# Antibody variants against a Nocardia nitroreductase/quinone reductase family protein

A lysine on a loop of the target meets both chains of the antibody, pairing with a glutamate and lying against aromatic rings. The target is a nitroreductase/quinone reductase family protein from Nocardia, and the binder is an antibody Fv. All structures and binding outcomes described here are computational estimates, and none has been measured.

Target sequence: MVIITTTGAKSGRAITNPLVYLPDGDRIVLIASNGGADKHPAWYFNLLADPELTLEVGSETYRGKAELVADPERTALYDRMVERLPGFAEYRDKTSREIPVFAVYRTS

Starting design: VH: QVQLVQSGAEVKKPGASVKVSCKASGYTSIIAFMNWVRQAPGQGLEWMGEIFIFDATTYYDEKFQGRVTMTRDTSISTAYMELSRLRSDDTAVYYCARHRLIGGILEAYWGQGTTVTVSS VL: DIQMTQSPSFLSASVGDRVTITCRASQSIDEDLAWYQQKPEKAPKRLIYKASTLDSGVPSRFSGSGSGTEFTLTISSLQPEDFATYYCQQYFSTVTTFGQGTKLEIK

Folding the sequences together gives this model.
């Protein structure tokens, strides 16, 4: 579980979201599955508008920068999340939208 | 400075379709929402929907779902709104409006409007 | 959808008057409210966003206030160029909505 804080793409407010994440070495991976809904979650648009965010993992809080992951790496990371949490396969099956994947790199 | 220039006025018969273009000039980011808003004669502003220019993700107001299609071509900085199965109450001025957050400031730019007249 | 109700729908006033226009949301929209001015046959022009932040180039006689469900646009001393129709707009939800408008006419 990670708690991310992004900047609202329209409001400019700090927006907080609790998410599951995929650990990946020096970065973490966020998947914009939105539980398989047909619409992207708001934080997808927020991170594209301003890729800087705050992350809370356990007792640690730090700053990060998100990058949108292109295929084929996007699909590979999604498949790794399915191995970790099989419910993500169901999310992918529930929607026709291509589910975005972000890699987040620590900046502080 | 961003400038939005829309296509010219159109006269259509009921049952036809119309496609309005909105070309952005000046420095424009593709991390932006293009909104379409219409205004019937003597009436208020009515939001129709939006398109996220980066990935073409659309969201339409329920009233227009099934009749409206919003698209864009990033190579020519142009967004489009197509409304099908036109009826007389679709007679309105159609505006594009671009919104983008930069450095905590929400920018808003409007096109000059496109008059669409639907008459038999 | 979030309903936006403006009052009054029509307002008659003289140059130099102080004018107040109110906008009410059917649910809380925090401060995600904009005010627009529209003159005949022109595109709307945004005056204020985030309930109270003046857009660049907008005269200081315009001010906005409010949060939650009640919002106010104030013009402290009307000028001839301020006679127009004013709209509020919420952008809290993806489906944005406008108030029905307030037409400000010369007395």

Numbering is sequential along each chain and follows no antibody convention. Binder residues are marked heavy or light, and all others belong to the target. The lysine, Lys10, lies in a stretch from Thr7 to Arg13 that runs from strand to loop to strand. The site also includes a helical patch of Tyr44, Phe45, Leu48 and Ala49, with Lys39, His40 and Leu68 nearby.

## 1. Heavy position 33

The first candidate mutates heavy phenylalanine 33 to glutamate in CDR-H1, replacing a ring that rests against target Lys10 and Phe45. The result is a large predicted loss relative to the starting design. No reliable binding pose emerges. Glutamate could in principle pair with the lysine, but it removes a nonpolar surface and probably puts a second negative charge near heavy Glu50, the lysine's existing partner.

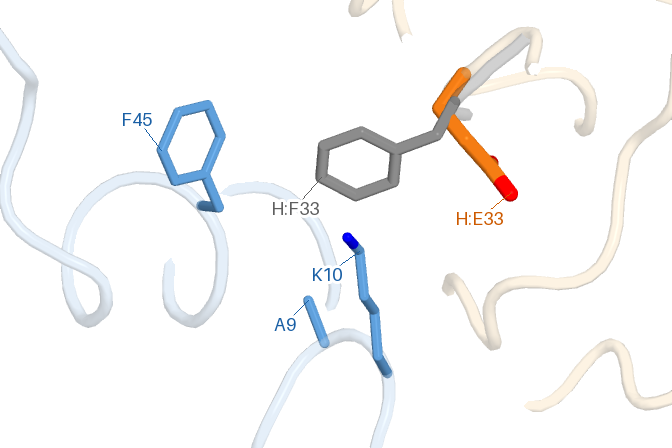
Heavy phenylalanine 33 to glutamate is overlaid on the earlier pose, with the old side chain in gray, the new one in orange and target Ala9, Lys10 and Phe45 in blue. Only one of the repeated predictions is pictured each time, with dashes for its possible hydrogen bonds; the text goes by what most predictions agree on, which may be fewer bonds.

## 2. Heavy 52 and light 91

This candidate combines heavy phenylalanine 52 to leucine with light tyrosine 91 to glutamate. The phenylalanine, in CDR-H2, contacts target Tyr44, Phe45 and Leu48, and the tyrosine, in CDR-L3, lies against Lys10. The pair is strongly disfavored by the calculation, and the antibody cannot be placed with confidence. Losing rings from both parts of the site is a plausible cause, though their separate effects are unknown.

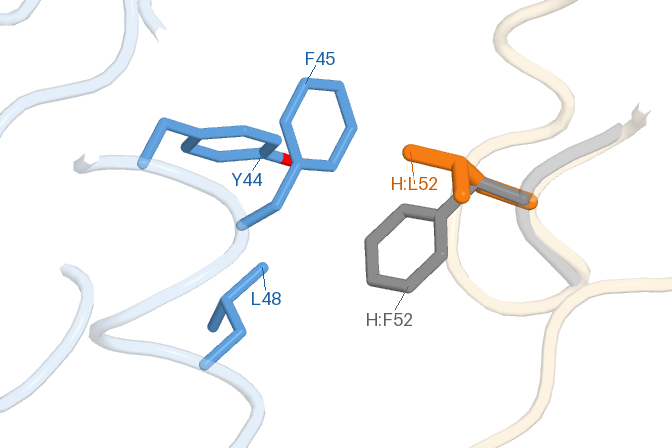
Heavy phenylalanine 52 to leucine is overlaid on the earlier pose beside target Tyr44, Phe45 and Leu48.

## 3. Heavy 52 and 101, light 32

Heavy phenylalanine 52 to leucine now accompanies heavy leucine 101 to phenylalanine and light aspartate 32 to threonine. Heavy Leu101, in CDR-H3, touches target Ala9, while light Asp32, in CDR-L1, forms a salt bridge with Arg13. Predicted affinity falls.

Heavy Phe101 makes a backbone-to-backbone hydrogen bond with Ala9 and lies along Lys10, Ser11 and Gly12. However, heavy Leu52 reaches only Phe45, light Thr32 touches Arg13 without a charge pair, and heavy Asp55 loses its hydrogen bond to Tyr44. These losses seem to outweigh the added contacts.

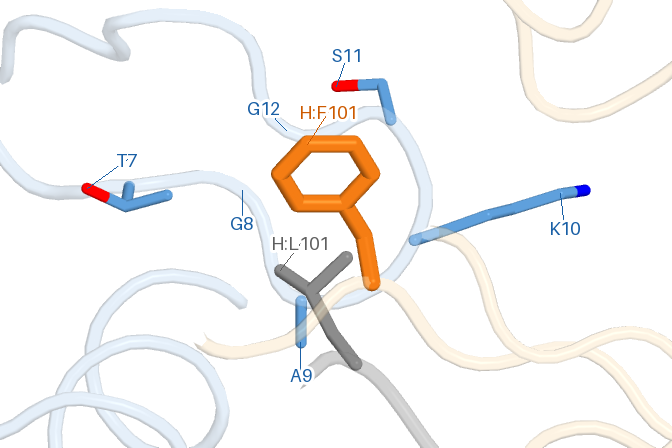
Heavy leucine 101 to phenylalanine is shown with target residues Thr7 through Gly12.

## 4. Heavy 55 and light 32

The mutations are heavy aspartate 55 to threonine and light aspartate 32 to glutamate. The heavy aspartate, in CDR-H2, rests against target Tyr44 and hydrogen-bonds to it, and the light one pairs with Arg13. The candidate comes out far behind in the prediction, with no dependable pose. One mutation removes a carboxylate and the other moves one outward, so either could upset a closely fitted polar contact.

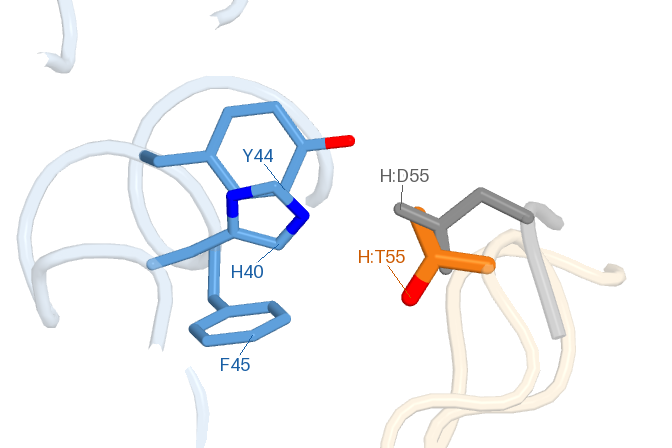
Heavy aspartate 55 to threonine appears with target His40, Tyr44 and Phe45.

## 5. Heavy position 55

A single mutation, heavy aspartate 55 to tyrosine, replaces the hydrogen-bond partner of target Tyr44. Predicted affinity falls sharply, and the arrangement of the complex is uncertain. A bulky, neutral phenol probably cannot reproduce the interaction of a short carboxylate.

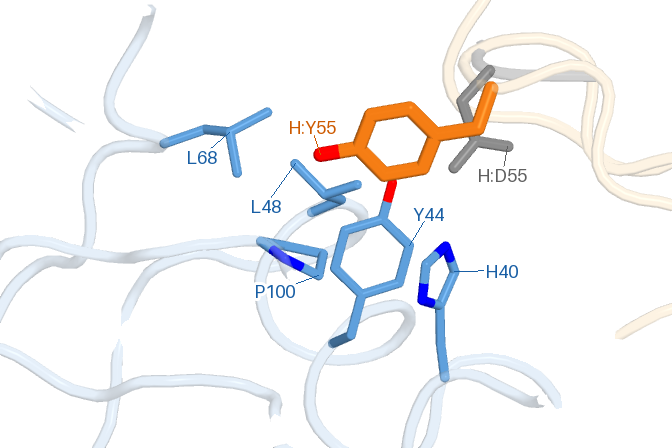
Heavy aspartate 55 to tyrosine is overlaid on the earlier pose among target His40, Tyr44, Leu48 and Leu68.

## 6. Heavy 59 and light 31

Heavy tyrosine 59 to histidine is paired with light glutamate 31 to aspartate. The tyrosine, in CDR-H2, lies against target Lys39, while the glutamate, in CDR-L1, has no consistent partner on the target. The candidate is favored by the calculation and becomes the best design so far, so both mutations carry forward.

Heavy His59 keeps the Lys39 contact and also reaches Phe45, whereas light Asp31 makes no steady contact. The added packing on the helix may help, but neither mutation is tested alone.

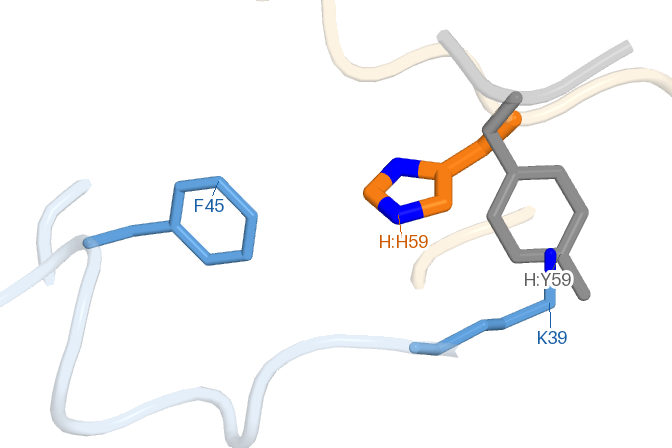
Heavy tyrosine 59 to histidine is shown with target Lys39 and Phe45.

## 7. Heavy 50 and 55

This candidate mutates heavy glutamate 50 to aspartate and heavy aspartate 55 to serine. The glutamate forms the salt bridge with target Lys10, and the aspartate now hydrogen-bonds to His40 as well as Tyr44. A large predicted loss follows, without a trustworthy pose. The shorter acid may fail to reach Lys10, and serine may be a poor substitute for a carboxylate.

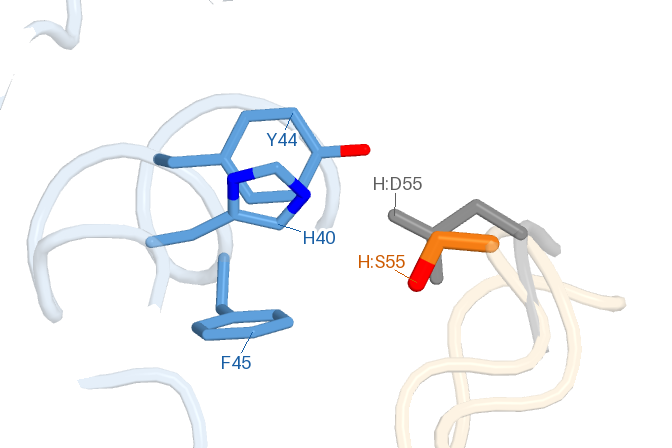
Heavy aspartate 55 to serine is overlaid on the earlier pose near target His40, Tyr44 and Phe45.

## 8. Light position 32

Light aspartate 32 to tyrosine replaces a residue that touches target Ser11 and pairs with Arg13. The calculation strongly disfavors it and yields no well-defined complex. Loss of the salt bridge is a likely cause, perhaps compounded by the size of the ring.

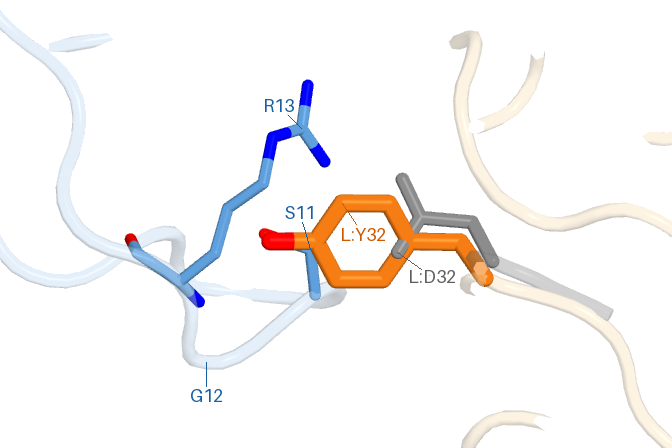
Light aspartate 32 to tyrosine is overlaid on the earlier pose beside target Ser11, Gly12 and Arg13.

## 9. Heavy position 31

Heavy isoleucine 31 to tryptophan enlarges a CDR-H1 side chain that sits against target Leu48 and Ala49. The candidate comes out behind in the prediction. Tryptophan keeps only Leu48. Although light Tyr91 gains Ser11, heavy Phe52 loses Tyr44, heavy Leu101 loses Ala9, and light Lys50 loses its hydrogen bond to the Ser11 backbone. The indole may force small adjustments across the interface.

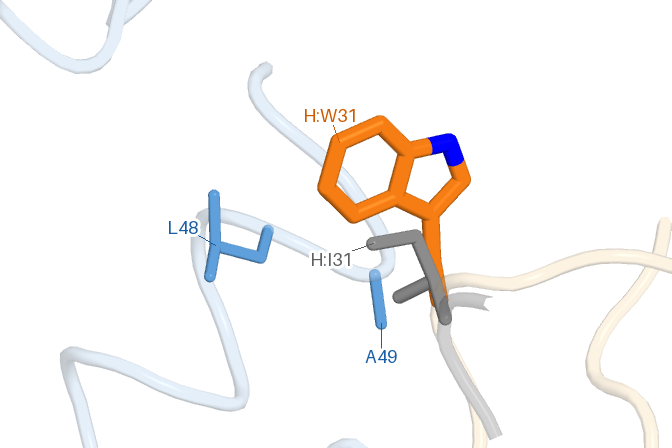
Heavy isoleucine 31 to tryptophan appears with target Leu48 and Ala49.

## 10. Heavy position 54

Heavy phenylalanine 54 to arginine replaces a CDR-H2 ring that covers target Leu48 and Leu68. The outcome is a predicted loss. Arginine only grazes those leucines and Tyr44, and heavy Phe52 loses contact with Tyr44. A flexible, charged side chain appears poorly matched to this nonpolar surface.

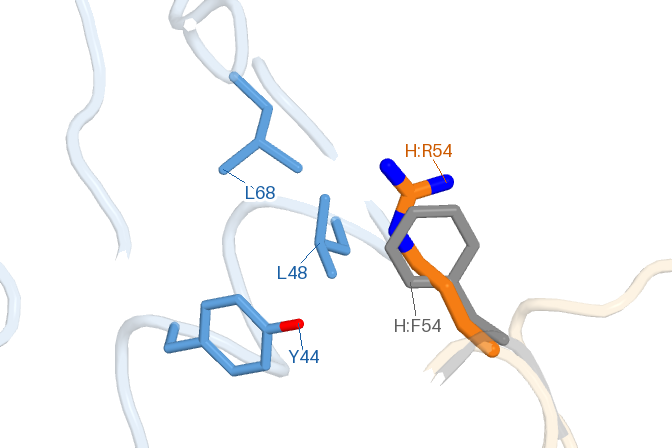
Heavy phenylalanine 54 to arginine is shown with target Tyr44, Leu48 and Leu68.

## 11. Heavy position 55

Heavy aspartate 55 to threonine is now made alone, at the residue that hydrogen-bonds to target His40 and Tyr44. Predicted affinity falls steeply, and no convincing pose is found. This mutation could therefore account for the result of candidate 4, leaving the effect of light Glu32 unknown. Every replacement tried at heavy 55 offers a hydroxyl, which suggests that the site needs the charge or geometry of the carboxylate.

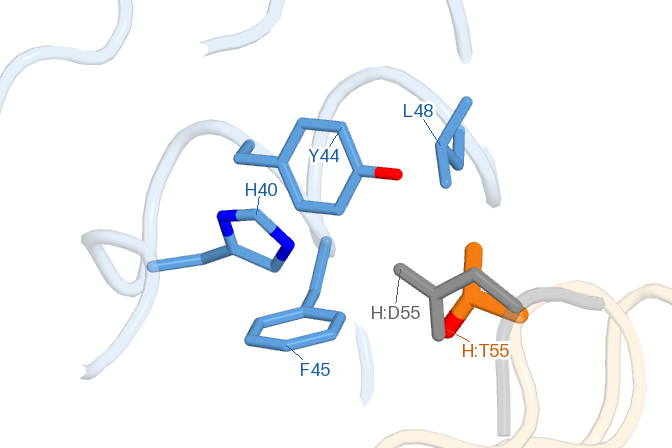
Heavy aspartate 55 to threonine appears with target His40, Tyr44, Phe45 and Leu48.

## 12. Heavy position 101

Heavy leucine 101 to asparagine puts an amide in place of a nonpolar side chain that touches target Ala9. It is disfavored by the calculation. The new residue contacts Lys10 and forms a backbone-to-backbone hydrogen bond with Ala9, as phenylalanine does in candidate 3. These contacts do not explain the loss, although partly burying a polar side chain may carry a cost.

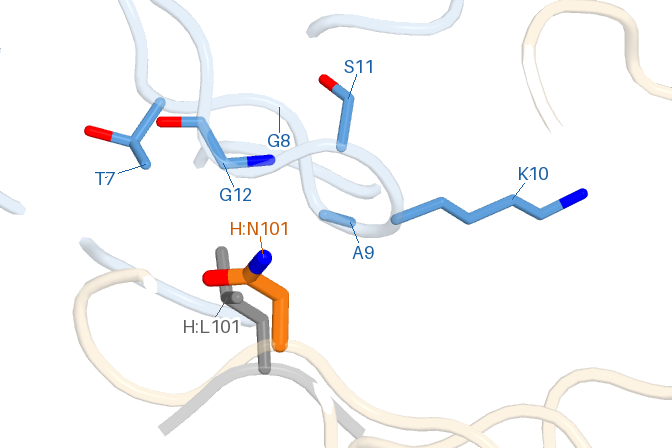
Heavy leucine 101 to asparagine is shown along target residues Thr7 through Gly12.

## 13. Heavy 31 and 108, light 92

The mutations are heavy isoleucine 31 to tyrosine, heavy alanine 108 to aspartate and light phenylalanine 92 to tyrosine. The isoleucine contacts target Leu48 and Ala49, the CDR-H3 alanine has no steady contact, and the CDR-L3 phenylalanine just brushes Arg13. Predicted affinity is essentially unchanged, and none of the mutations is kept.

Heavy Tyr31 retains only Leu48, and neither of the other new residues consistently meets the target. The contacts lost in candidate 9 are lost again, while heavy Ile102 gains Asp50, and heavy Leu101 and light Tyr91 gain Ser11. Gains and losses may roughly cancel.

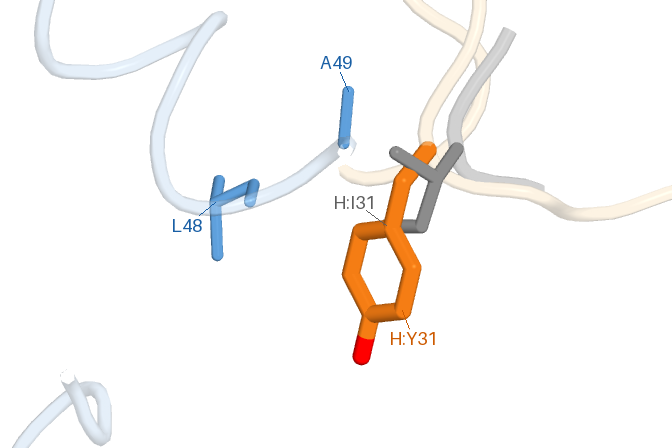
Heavy isoleucine 31 to tyrosine appears with target Leu48 and Ala49.

## 14. Heavy 33 and light 32

Heavy phenylalanine 33 to tyrosine is combined with light aspartate 32 to serine. The ring contacts target Lys10 and Phe45, and the aspartate touches Ser11 and pairs with Arg13. The predicted loss is large.

The pose shifts, with heavy Tyr33 keeping only Lys10 and light Ser32 offering Arg13 a hydrogen bond in place of the salt bridge. Heavy Ile31 and heavy Phe54 gain Phe45, but heavy Phe52 and heavy Phe54 both leave Leu48. Either the added hydroxyl on the ring or the missing charge could drive the movement.

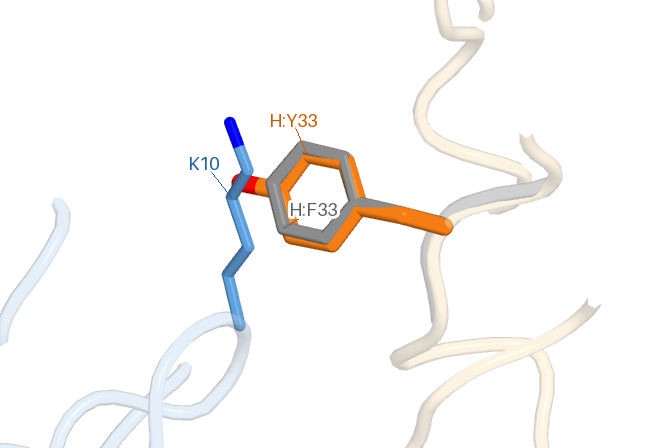
Heavy phenylalanine 33 to tyrosine is shown beside target Lys10, with the old binder overlaid on the new pose.

## 15. Heavy 52 and 58, light 32

This candidate carries heavy phenylalanine 52 to tyrosine, heavy threonine 58 to glutamine and light aspartate 32 to phenylalanine. Heavy Phe52 contacts target Tyr44, Phe45 and Leu48, heavy Thr58 has no regular partner, and light Asp32 meets Ser11 and Arg13. It comes out far behind in the prediction, with its pose unresolved. The ring at light 32 is a likely contributor, given candidate 8, but the heavy mutations cannot be judged separately.

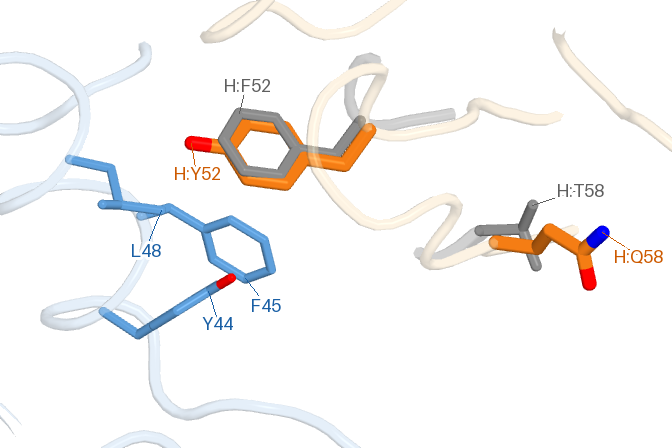
Heavy phenylalanine 52 to tyrosine and heavy threonine 58 to glutamine appear with target Tyr44, Phe45 and Leu48.

## 16. Light position 30

Light aspartate 30 to isoleucine replaces another CDR-L1 acid that forms a salt bridge with target Arg13. Predicted affinity rises, and the mutation joins the best design so far. Isoleucine lies against the arginine. With light Asp32 available to pair with the charge, a second acid may add less than nonpolar contact with the long arginine side chain does.

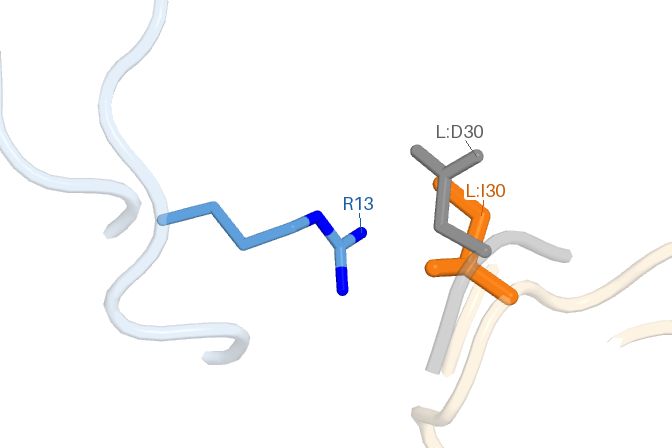
Light aspartate 30 to isoleucine is shown with target Arg13.

## 17. Heavy 59 and 108, light 31

Heavy histidine 59 to tyrosine and light aspartate 31 to glutamate restore the starting residues, alongside heavy alanine 108 to leucine. In the best design so far, the histidine touches target Phe45, the aspartate now pairs with Arg13, and the alanine has no steady contact. The combination gives a predicted gain, and all three mutations are kept.

Heavy Tyr59 returns to Lys39, while heavy Leu108 and light Glu31 make no lasting target contact. Heavy His99 and heavy Leu106 now meet Lys10, and heavy Leu101 reaches Thr7. Some packing on Tyr44 and Phe45 is lost, as is the hydrogen bond from light Lys50 to Ser11. Heavy Leu108 may reposition CDR-H3 indirectly, but its contribution is not isolated.

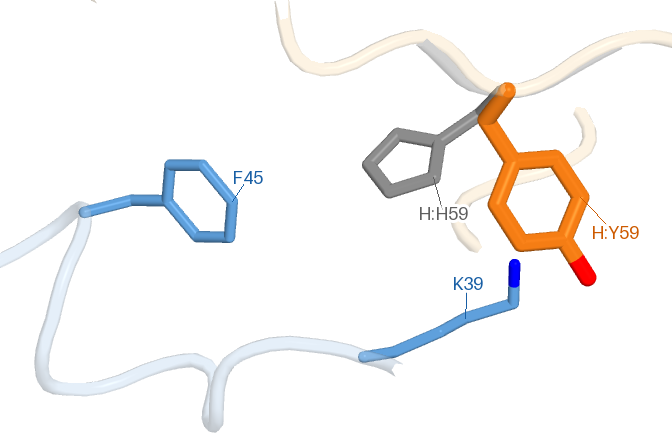
Heavy histidine 59 to tyrosine appears with target Lys39 and Phe45.

## The best design and what the target favors

Candidate 17 is the best overall and comes out far ahead of the start in the prediction, with a confidently modelled interface. Its only net mutations are light aspartate 30 to isoleucine and heavy alanine 108 to leucine.

Final design: VH: QVQLVQSGAEVKKPGASVKVSCKASGYTSIIAFMNWVRQAPGQGLEWMGEIFIFDATTYYDEKFQGRVTMTRDTSISTAYMELSRLRSDDTAVYYCARHRLIGGILELYWGQGTTVTVSS VL: DIQMTQSPSFLSASVGDRVTITCRASQSIIEDLAWYQQKPEKAPKRLIYKASTLDSGVPSRFSGSGSGTEFTLTISSLQPEDFATYYCQQYFSTVTTFGQGTKLEIK

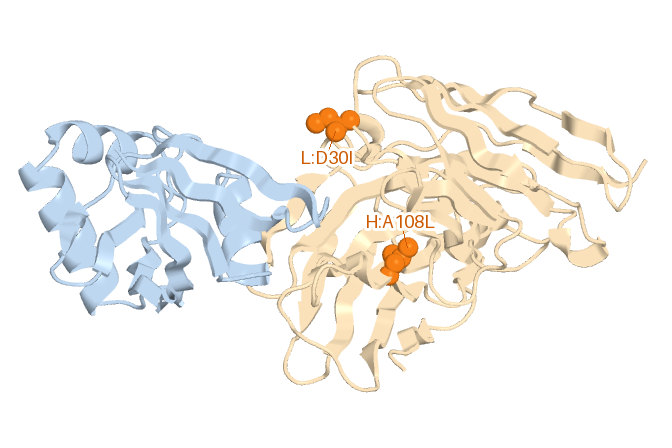
The whole final complex is shown with the target in pale blue, the binder in pale orange and the side chains that differ from the start as orange spheres.

The predictions favor enclosing target Lys10 with an acid at heavy 50, rings at heavy 33 and light 91, and packing from CDR-H3, with heavy Leu101 against neighboring Ala9. On the helical patch they favor nonpolar side chains, namely heavy Ile31, Phe33, Phe52 and Phe54, together with heavy Asp55 hydrogen-bonded to Tyr44. At Arg13 they favor a salt bridge from light Asp32 beside nonpolar contact from light Ile30.

The calculations argue against glutamate at heavy 33, arginine at heavy 54, tryptophan at heavy 31 and asparagine at heavy 101. Support for keeping heavy Glu50, heavy Phe52 and light Tyr91 is less direct, because they change only in combinations. The most consistent predicted losses accompany replacement of heavy Asp55 or light Asp32, so the favored design keeps both aspartates.